Changing a minibinder against a RelE/ParE family toxin

The target is a type II toxin-antitoxin system toxin of the RelE/ParE family, from Thiotrichales: MKVYLLPDFAKWAKKEKVTYKDLSKTADEVVNGLHDGDLGAGCYKKRIAIKGKGKRSGARTIVSYKIDNFVIYIYAYAKNDKSNLTPSEQTALKMYSKEVLMKLTAKDIEKLLSNDELIEVVL

The starting design is a 63-residue minibinder: MKKKLSSEELIILKLYIFSLLFEYASGKGKSKEEVIKELDEIVKKYDNEEIKETAKKIKEFLQ

A model of the two together, with the target as the first chain:
Amino acid sequence: MKVYLLPDFAKWAKKEKVTYKDLSKTADEVVNGLHDGDLGAGCYKKRIAIKGKGKRSGARTIVSYKIDNFVIYIYAYAKNDKSNLTPSEQTALKMYSKEVLMKLTAKDIEKLLSNDELIEVVL
Amino acid sequence: MKKKLSSEELIILKLYIFSLLFEYASGKGKSKEEVIKELDEIVKKYDNEEIKETAKKIKEFLQ
Repeated sequence: MKVYLLPDFAKWAKKEKVTYKDLSKTADEVVNGLHDGDLGAGCYKKRIAIKGKGKRSGARTIVSYKIDNFVIYIYAYAKNDKSNLTPSEQTALKMYSKEVLMKLTAKDIEKLLSNDELIEVVL
Repeated sequence: MKKKLSSEELIILKLYIFSLLFEYASGKGKSKEEVIKELDEIVKKYDNEEIKETAKKIKEFLQ
């Protein structure tokens, strides 16, 4: 099982000081069926803890999970910045997963990694 | 003036096209009109039916 980040998600994670250990643990939870919503098209919503302003300041992540293959982190938002994904936003993320991410072959992933279009989470 | 796409270029371009949709959906300053304009330019630039189909799906969603 491999864990990958889209570049904009990786930028968000670096800014929010979310570690690769945090991302790997959260991905394992999704793989084991522990998530906060099945959006369809391989997309799952999952909360991830981040350090906040004196209280738990959770973030929501959206991942594309392909069984026996990968978890790809697509998007994140902080609860304080955005209350909920709109139906339109959910549909856009599902289209991304269905039309691109769930179709990636190992060769596609290798090329995307070499072009910095994906980032691999390695501990 | 359309270009042929390799399989690798196609995947990268599809990622870019869906990143445009993300920028709109996430509120990163992309307007619906900006996404449609970029999609139209990409379709004009590349001779690829999969890109045309992808752009059509996104435009239907936006409208």

The site is mostly helical, taking in the target's S88 to V100 and D108 to L112, with Y75 on a strand. The binder lays helix 1 along it, with I11, L15, F18, L21 and F22 facing largely nonpolar surface, while K57 and F61 reach over from helix 3. All structures and effects described here come from computational prediction and assessment of the interface, with nothing measured. Each round is made from, and compared with, the best design so far.

Round 1. F18P is predicted to be strongly deleterious. The binder's F18 lies in helix 1 against the target's M95, Y96, E99 and V100, and with proline there no reliable placement of the binder emerges. Proline removes the aromatic ring and cannot donate a backbone hydrogen bond, so it probably disturbs both the contact surface and the helix. F18 stays.

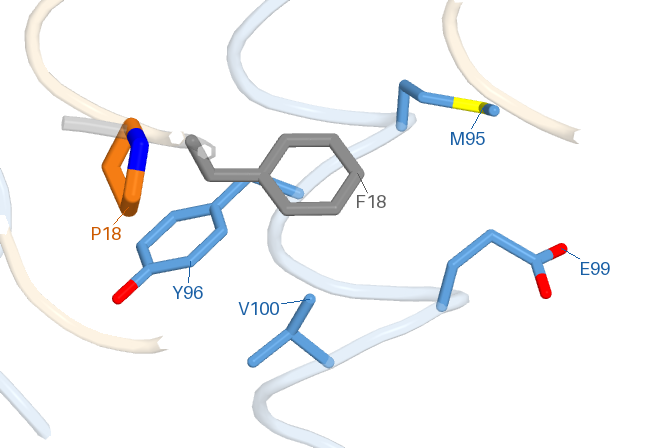
F18P beside the target's M95, Y96, E99 and V100, with the old side chain gray, the new one orange and target residues blue. Throughout, dashed lines are the polar contacts of just the one model drawn; the text follows the consensus of the predictions, so the two can differ.

Round 2. S7R is predicted to strengthen binding greatly. The serine, near the start of helix 1, has no consistent partner, whereas arginine forms a salt bridge with the target's D108. The binder's I11 also picks up target L104, and F22 picks up target A92. A long, positive side chain plausibly anchors this end of the helix to the carboxylate. R7 is carried forward.

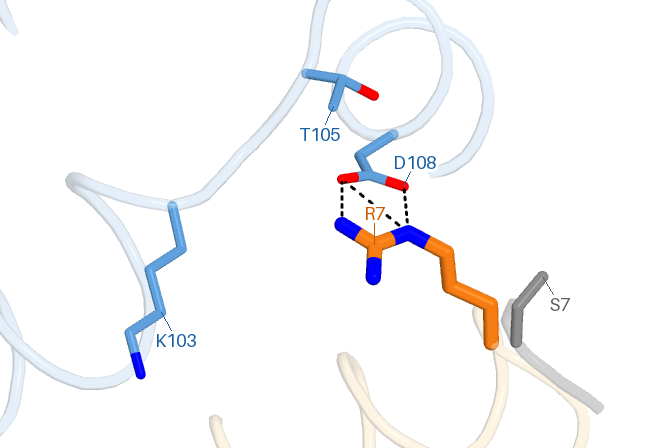
S7R with the target's K103, T105 and D108.

Round 3. R7E is predicted to weaken binding. The salt bridge with target D108 gives way to one with target K111, and the binder's I12 gains target N115 while F22 loses A92. Salt bridges are evidently not interchangeable here, perhaps because glutamate brings negative charge toward D108. The arginine is retained.

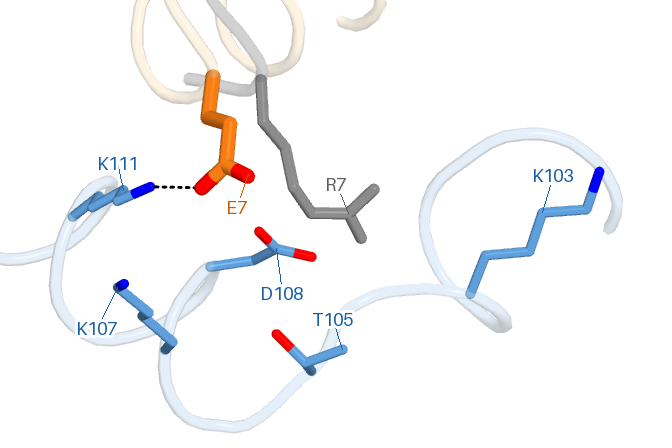
R7E with the target's K103, T105, K107, D108 and K111.

Round 4. F22I is predicted to be beneficial. Both side chains, on helix 1, touch the target's Y75, A92 and L93, but isoleucine gives up E89 and reaches Y96. The binder's S26 shifts from E89 to Y75 as well. The compact, branched side chain seems to suit this hydrophobic patch better than a ring that extends to a charged residue. I22 joins R7 in the best design so far.

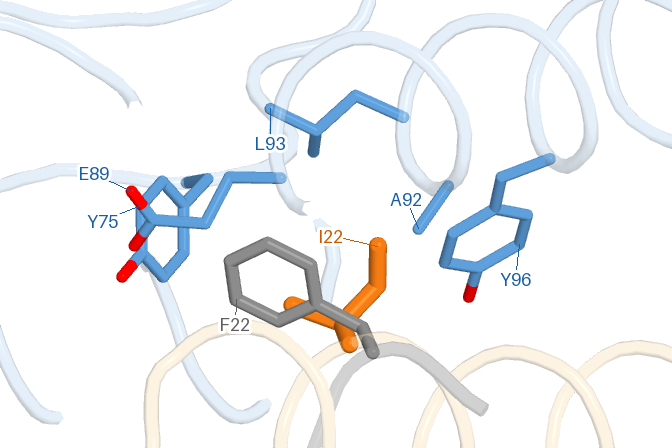
F22I among the target's Y75, E89, A92, L93 and Y96.

Round 5. S26T is predicted to be neutral. Threonine keeps the serine's contact with target Y75 and adds E89, and the binder's F61 gains target A92. The extra methyl group, at the edge of the helix 1 interface, apparently buries too little to matter. The change is not kept.

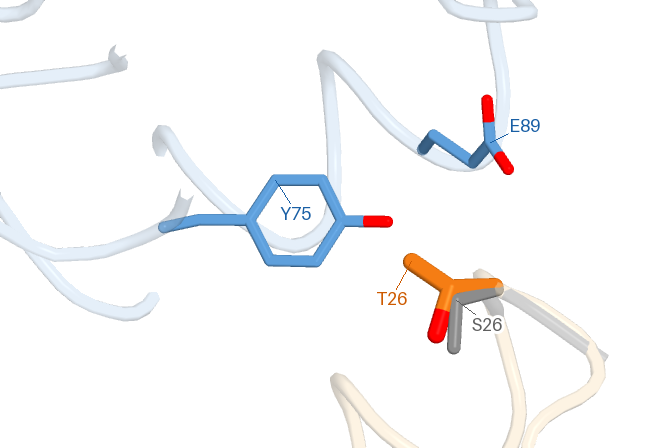
S26T next to the target's Y75 and E89.

Round 6. E8T and F18Y together leave predicted binding about the same. In helix 1, threonine still touches target K111 but lacks the glutamate's hydrogen bond to N115, while tyrosine keeps all of the phenylalanine's partners. The binder's I12 gains target L112 and N115, and K14 loses both its hydrogen bond to the E99 backbone and its proximity to the like-charged K103. Either aromatic ring appears to fit at position 18, though the two changes could offset each other. Neither is adopted.

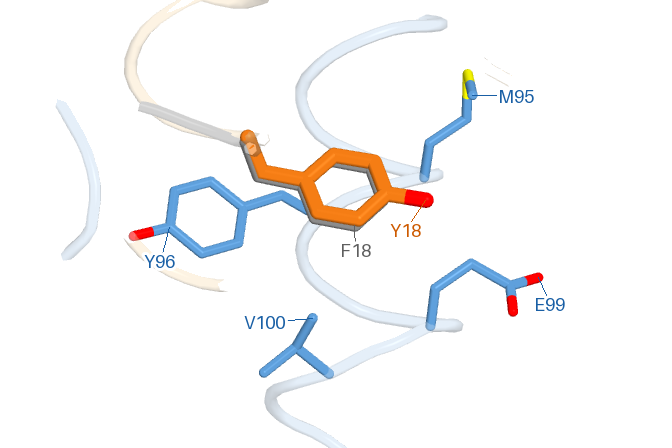
F18Y against the target's M95, Y96, E99 and V100.

Round 7. F18A is predicted to weaken binding severely. Alanine reaches only target Y96, leaving M95, E99 and V100 without the ring. The binder's S26 also loses target Y75, and K57 comes near the like-charged K103. Since alanine favors helices, this loss points to the buried ring itself, which fits the results with proline and tyrosine. F18 remains.

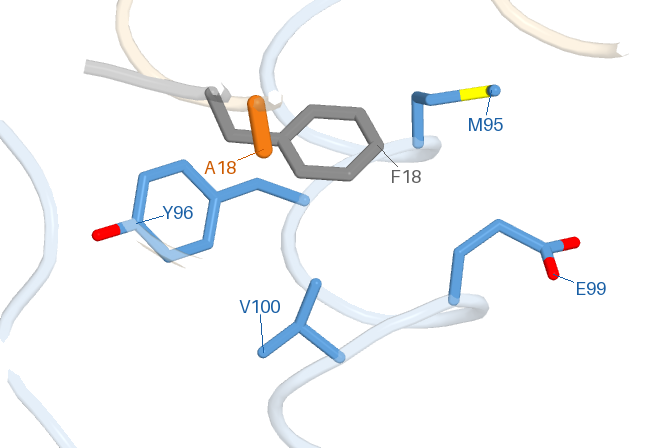
F18A with the target's M95, Y96, E99 and V100.

Round 8. The pair I12T and S19Y is predicted to be neutral. Threonine keeps the isoleucine's contact with E117, in a target loop, and adds a hydrogen bond to it. Further along helix 1, tyrosine rests against target D8, where serine only grazed Y96. These polar contacts may do little more than replace interactions with water. Both changes are set aside.

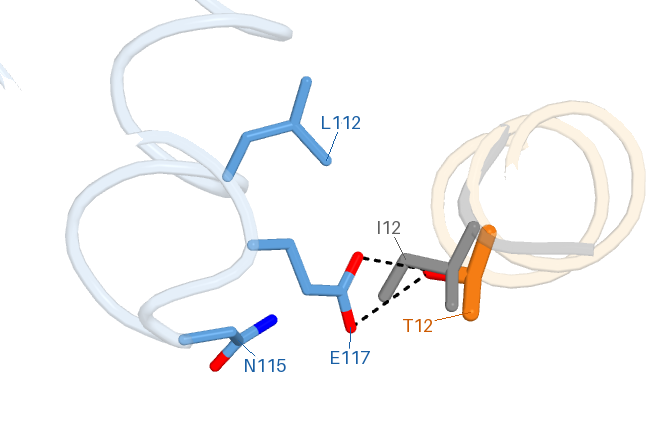
I12T near the target's L112, N115 and E117.

Round 9. K57L makes no appreciable difference to predicted binding. The lysine on helix 3 forms a salt bridge with target E99, and leucine gives that up but still touches E99 and gains M95. Nonpolar contact may compensate for the lost charge pair, or the pair may be worth little. The design keeps K57.

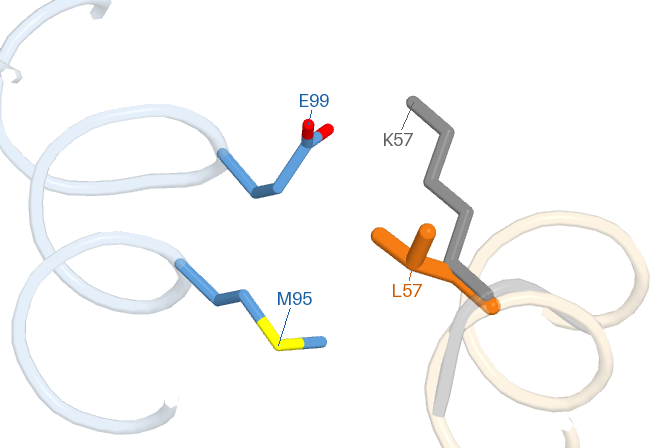
K57L beside the target's M95 and E99.

Round 10. I58F is predicted to be deleterious. Either side chain on helix 3 only brushes target M95, and the binder's F61 gains target A92, so the contacts do not explain the loss. One possibility is that the larger ring upsets the binder's own packing. I58 stays.

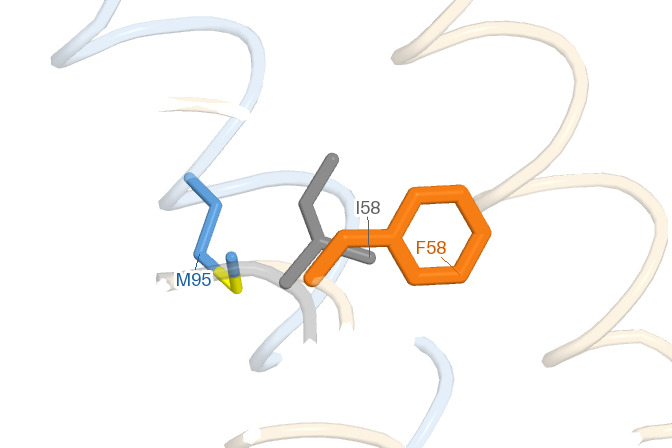
I58F with the target's M95.

Round 11. For E23D the predicted effect is neutral. The glutamate on helix 1 lies close to the negative D8 of the target, while the shorter aspartate has no lasting contact, and the binder's S26 regains target E89. Relieving the apparent repulsion brings no benefit, which suggests it is mild. E23 is left in place.

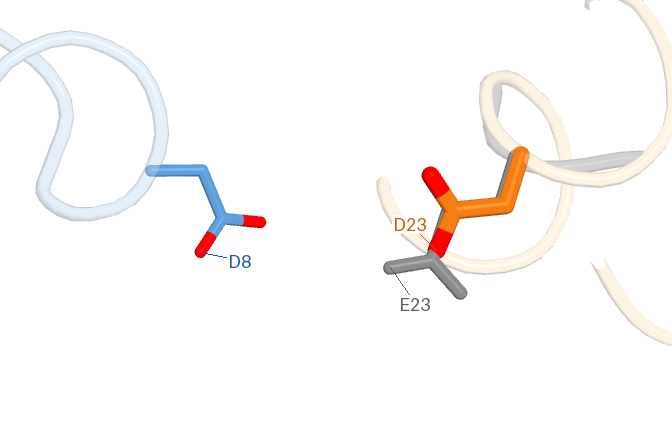
E23D and the target's D8.

Round 12. F61Y leaves predicted binding essentially unchanged. The ring on helix 3 still covers the target's S88, T91 and M95, and the new hydroxyl hydrogen bonds to the side chain and backbone of S88. The binder's L21 meanwhile loses M95. The new bonds may only repay the cost of stripping water from the hydroxyl, and the change is dropped.

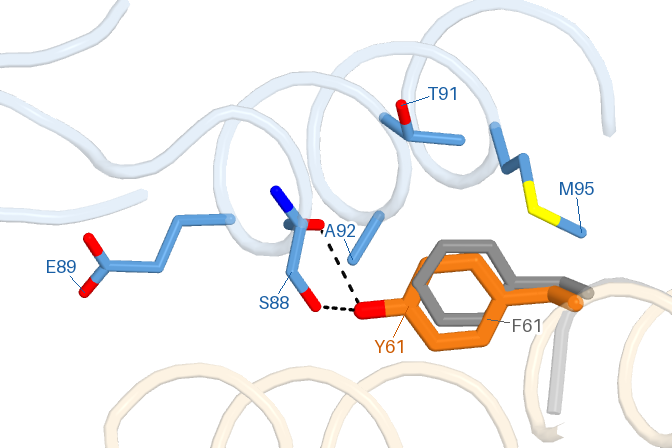
F61Y with the target's S88, E89, T91, A92 and M95.

Round 13. L15F is predicted to be neutral. From helix 1, leucine touches the target's Y96, V100 and L112, and phenylalanine extends to L6 and L101 too. Smaller shifts follow, including the loss of the binder's K14 hydrogen bond to E99 and its L21 contact with M95. The pocket seems to accept a ring, with gains there perhaps balanced by losses nearby. The ring is not carried forward.

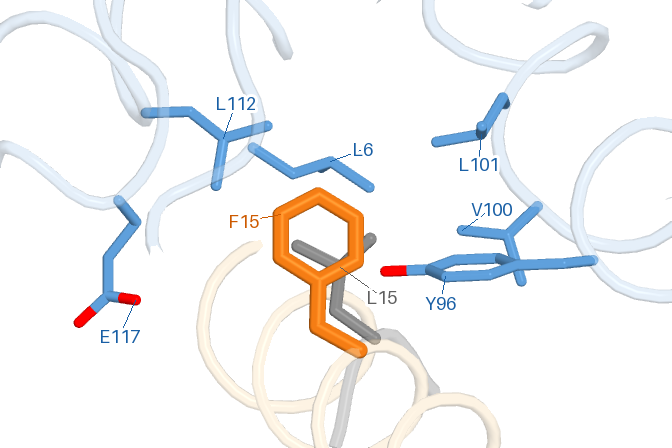
L15F among the target's L6, Y96, V100, L101, L112 and E117.

Round 14. I11N with L21F is predicted to weaken binding. In helix 1, asparagine trades the isoleucine's contacts with the target's L104, D108 and L112 for a hydrogen bond to D108. F21 keeps the leucine's partners, target A92 and M95, but the binder's F61 loses M95. Lost hydrophobic burial at position 11 is a plausible cause, as is crowding at 21, and this round cannot separate them. Both are discarded.

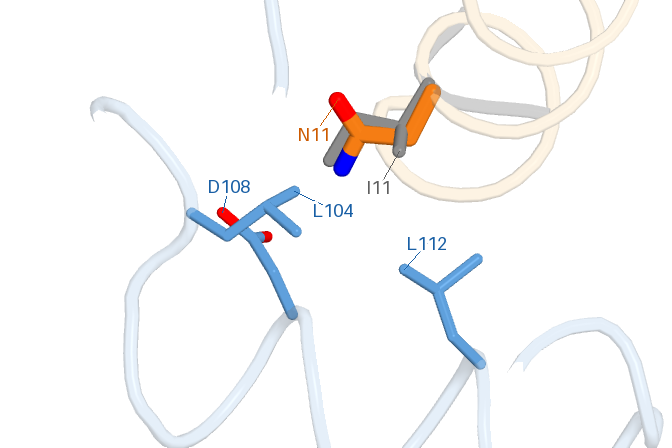
I11N with the target's L104, D108 and L112.

Round 15. A25M is predicted to be deleterious. Alanine on helix 1 sits against target E89, and methionine also reaches L93. The binder's F61 gains target A92, but L21 loses M95 and K14 loses its hydrogen bond to E99. Those same losses appear in the neutral round 13, so they are an incomplete explanation, and the long side chain may simply fit poorly where the helices come close. A25 is retained.

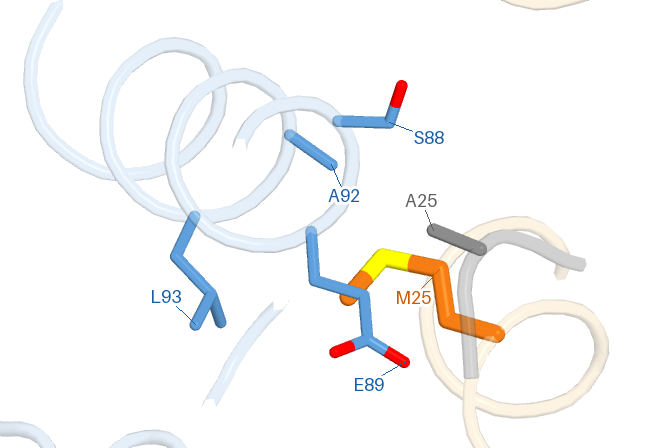
A25M beside the target's S88, E89, A92 and L93.

Round 16. L15M with L21V is predicted to strengthen binding. Methionine keeps the target's Y96 and L112 but loses V100, and valine loses M95 and only skims A92. Elsewhere the binder's I12 gains target L112, S26 gains E89 and F61 gains A92. Both changed residues touch less, so a flexible side chain at 15 and a smaller one at 21 may let helix 1 settle better overall. Neither can be credited alone, and both are carried forward.

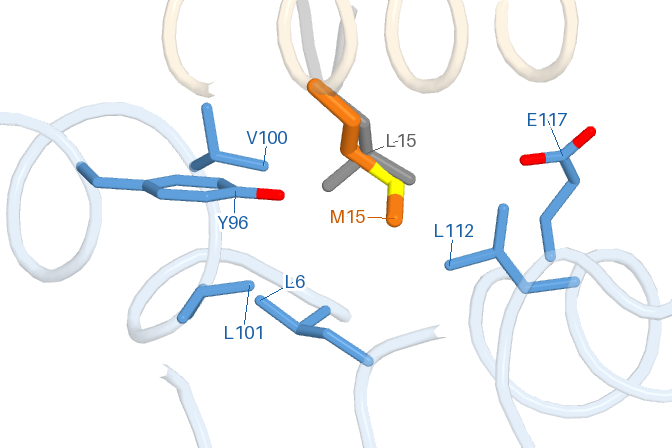
L15M among the target's L6, Y96, V100, L101, L112 and E117.

Round 17. S19N with A25V is predicted to be neutral. On helix 1, serine now grazes target D8, and asparagine grazes Y96 instead. Valine keeps the alanine's contacts with target S88 and E89, while the binder's S26 loses E89. Position 19 looks peripheral, and position 25 seems to take a modest increase in size, at least in this pairing. Neither change is kept.

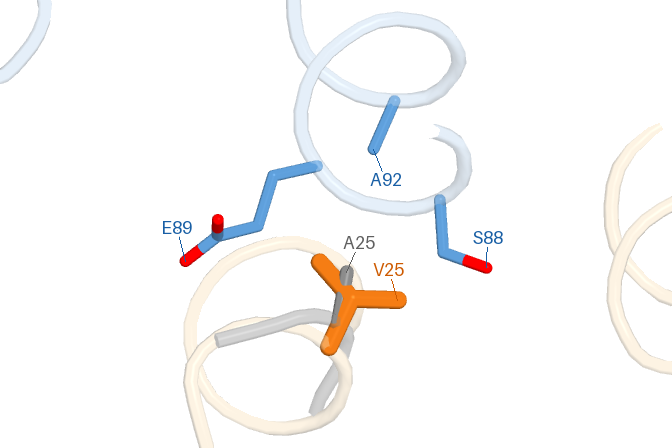
A25V next to the target's S88, E89 and A92.

The best design overall comes from round 16 and carries S7R, L15M, L21V and F22I. It is predicted to bind far better than the start, and its interface is modelled with confidence.

Its sequence is: MKKKLSREELIILKMYIFSLVIEYASGKGKSKEEVIKELDEIVKKYDNEEIKETAKKIKEFLQ

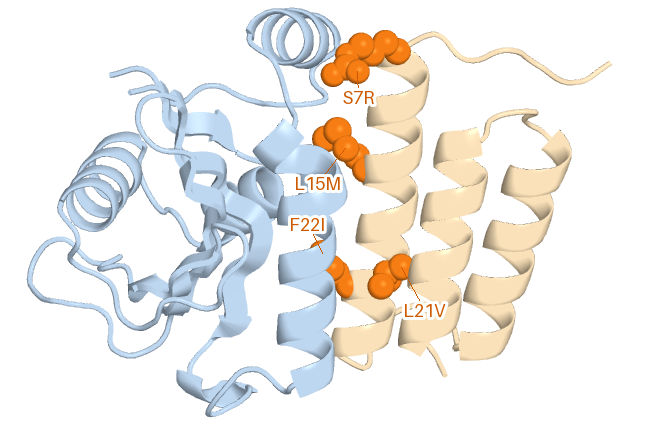
The whole final complex, with the target pale blue, the binder pale orange and the side chains that differ from the start as orange spheres.

For this target, the predictions favor a helix with a hydrophobic face and a positive anchor near its start. The clearest preferences are arginine at binder position 7, paired with target D108, and an aromatic ring at 18, over M95, Y96, E99 and V100. Isoleucine does better than phenylalanine at 22, against Y75, A92, L93 and Y96. Methionine at 15 and valine at 21 are favored as a pair, and isoleucine at 11 is the safer choice beside L104 and L112. On helix 3, either phenylalanine or tyrosine serves at 61.

The predictions disfavor proline or alanine at 18, glutamate at 7, methionine at 25, phenylalanine at 58, and the combination of asparagine at 11 with phenylalanine at 21. Added hydrogen bonds at the rim, and relief of the like-charge pairing with target D8, bring no predicted gain.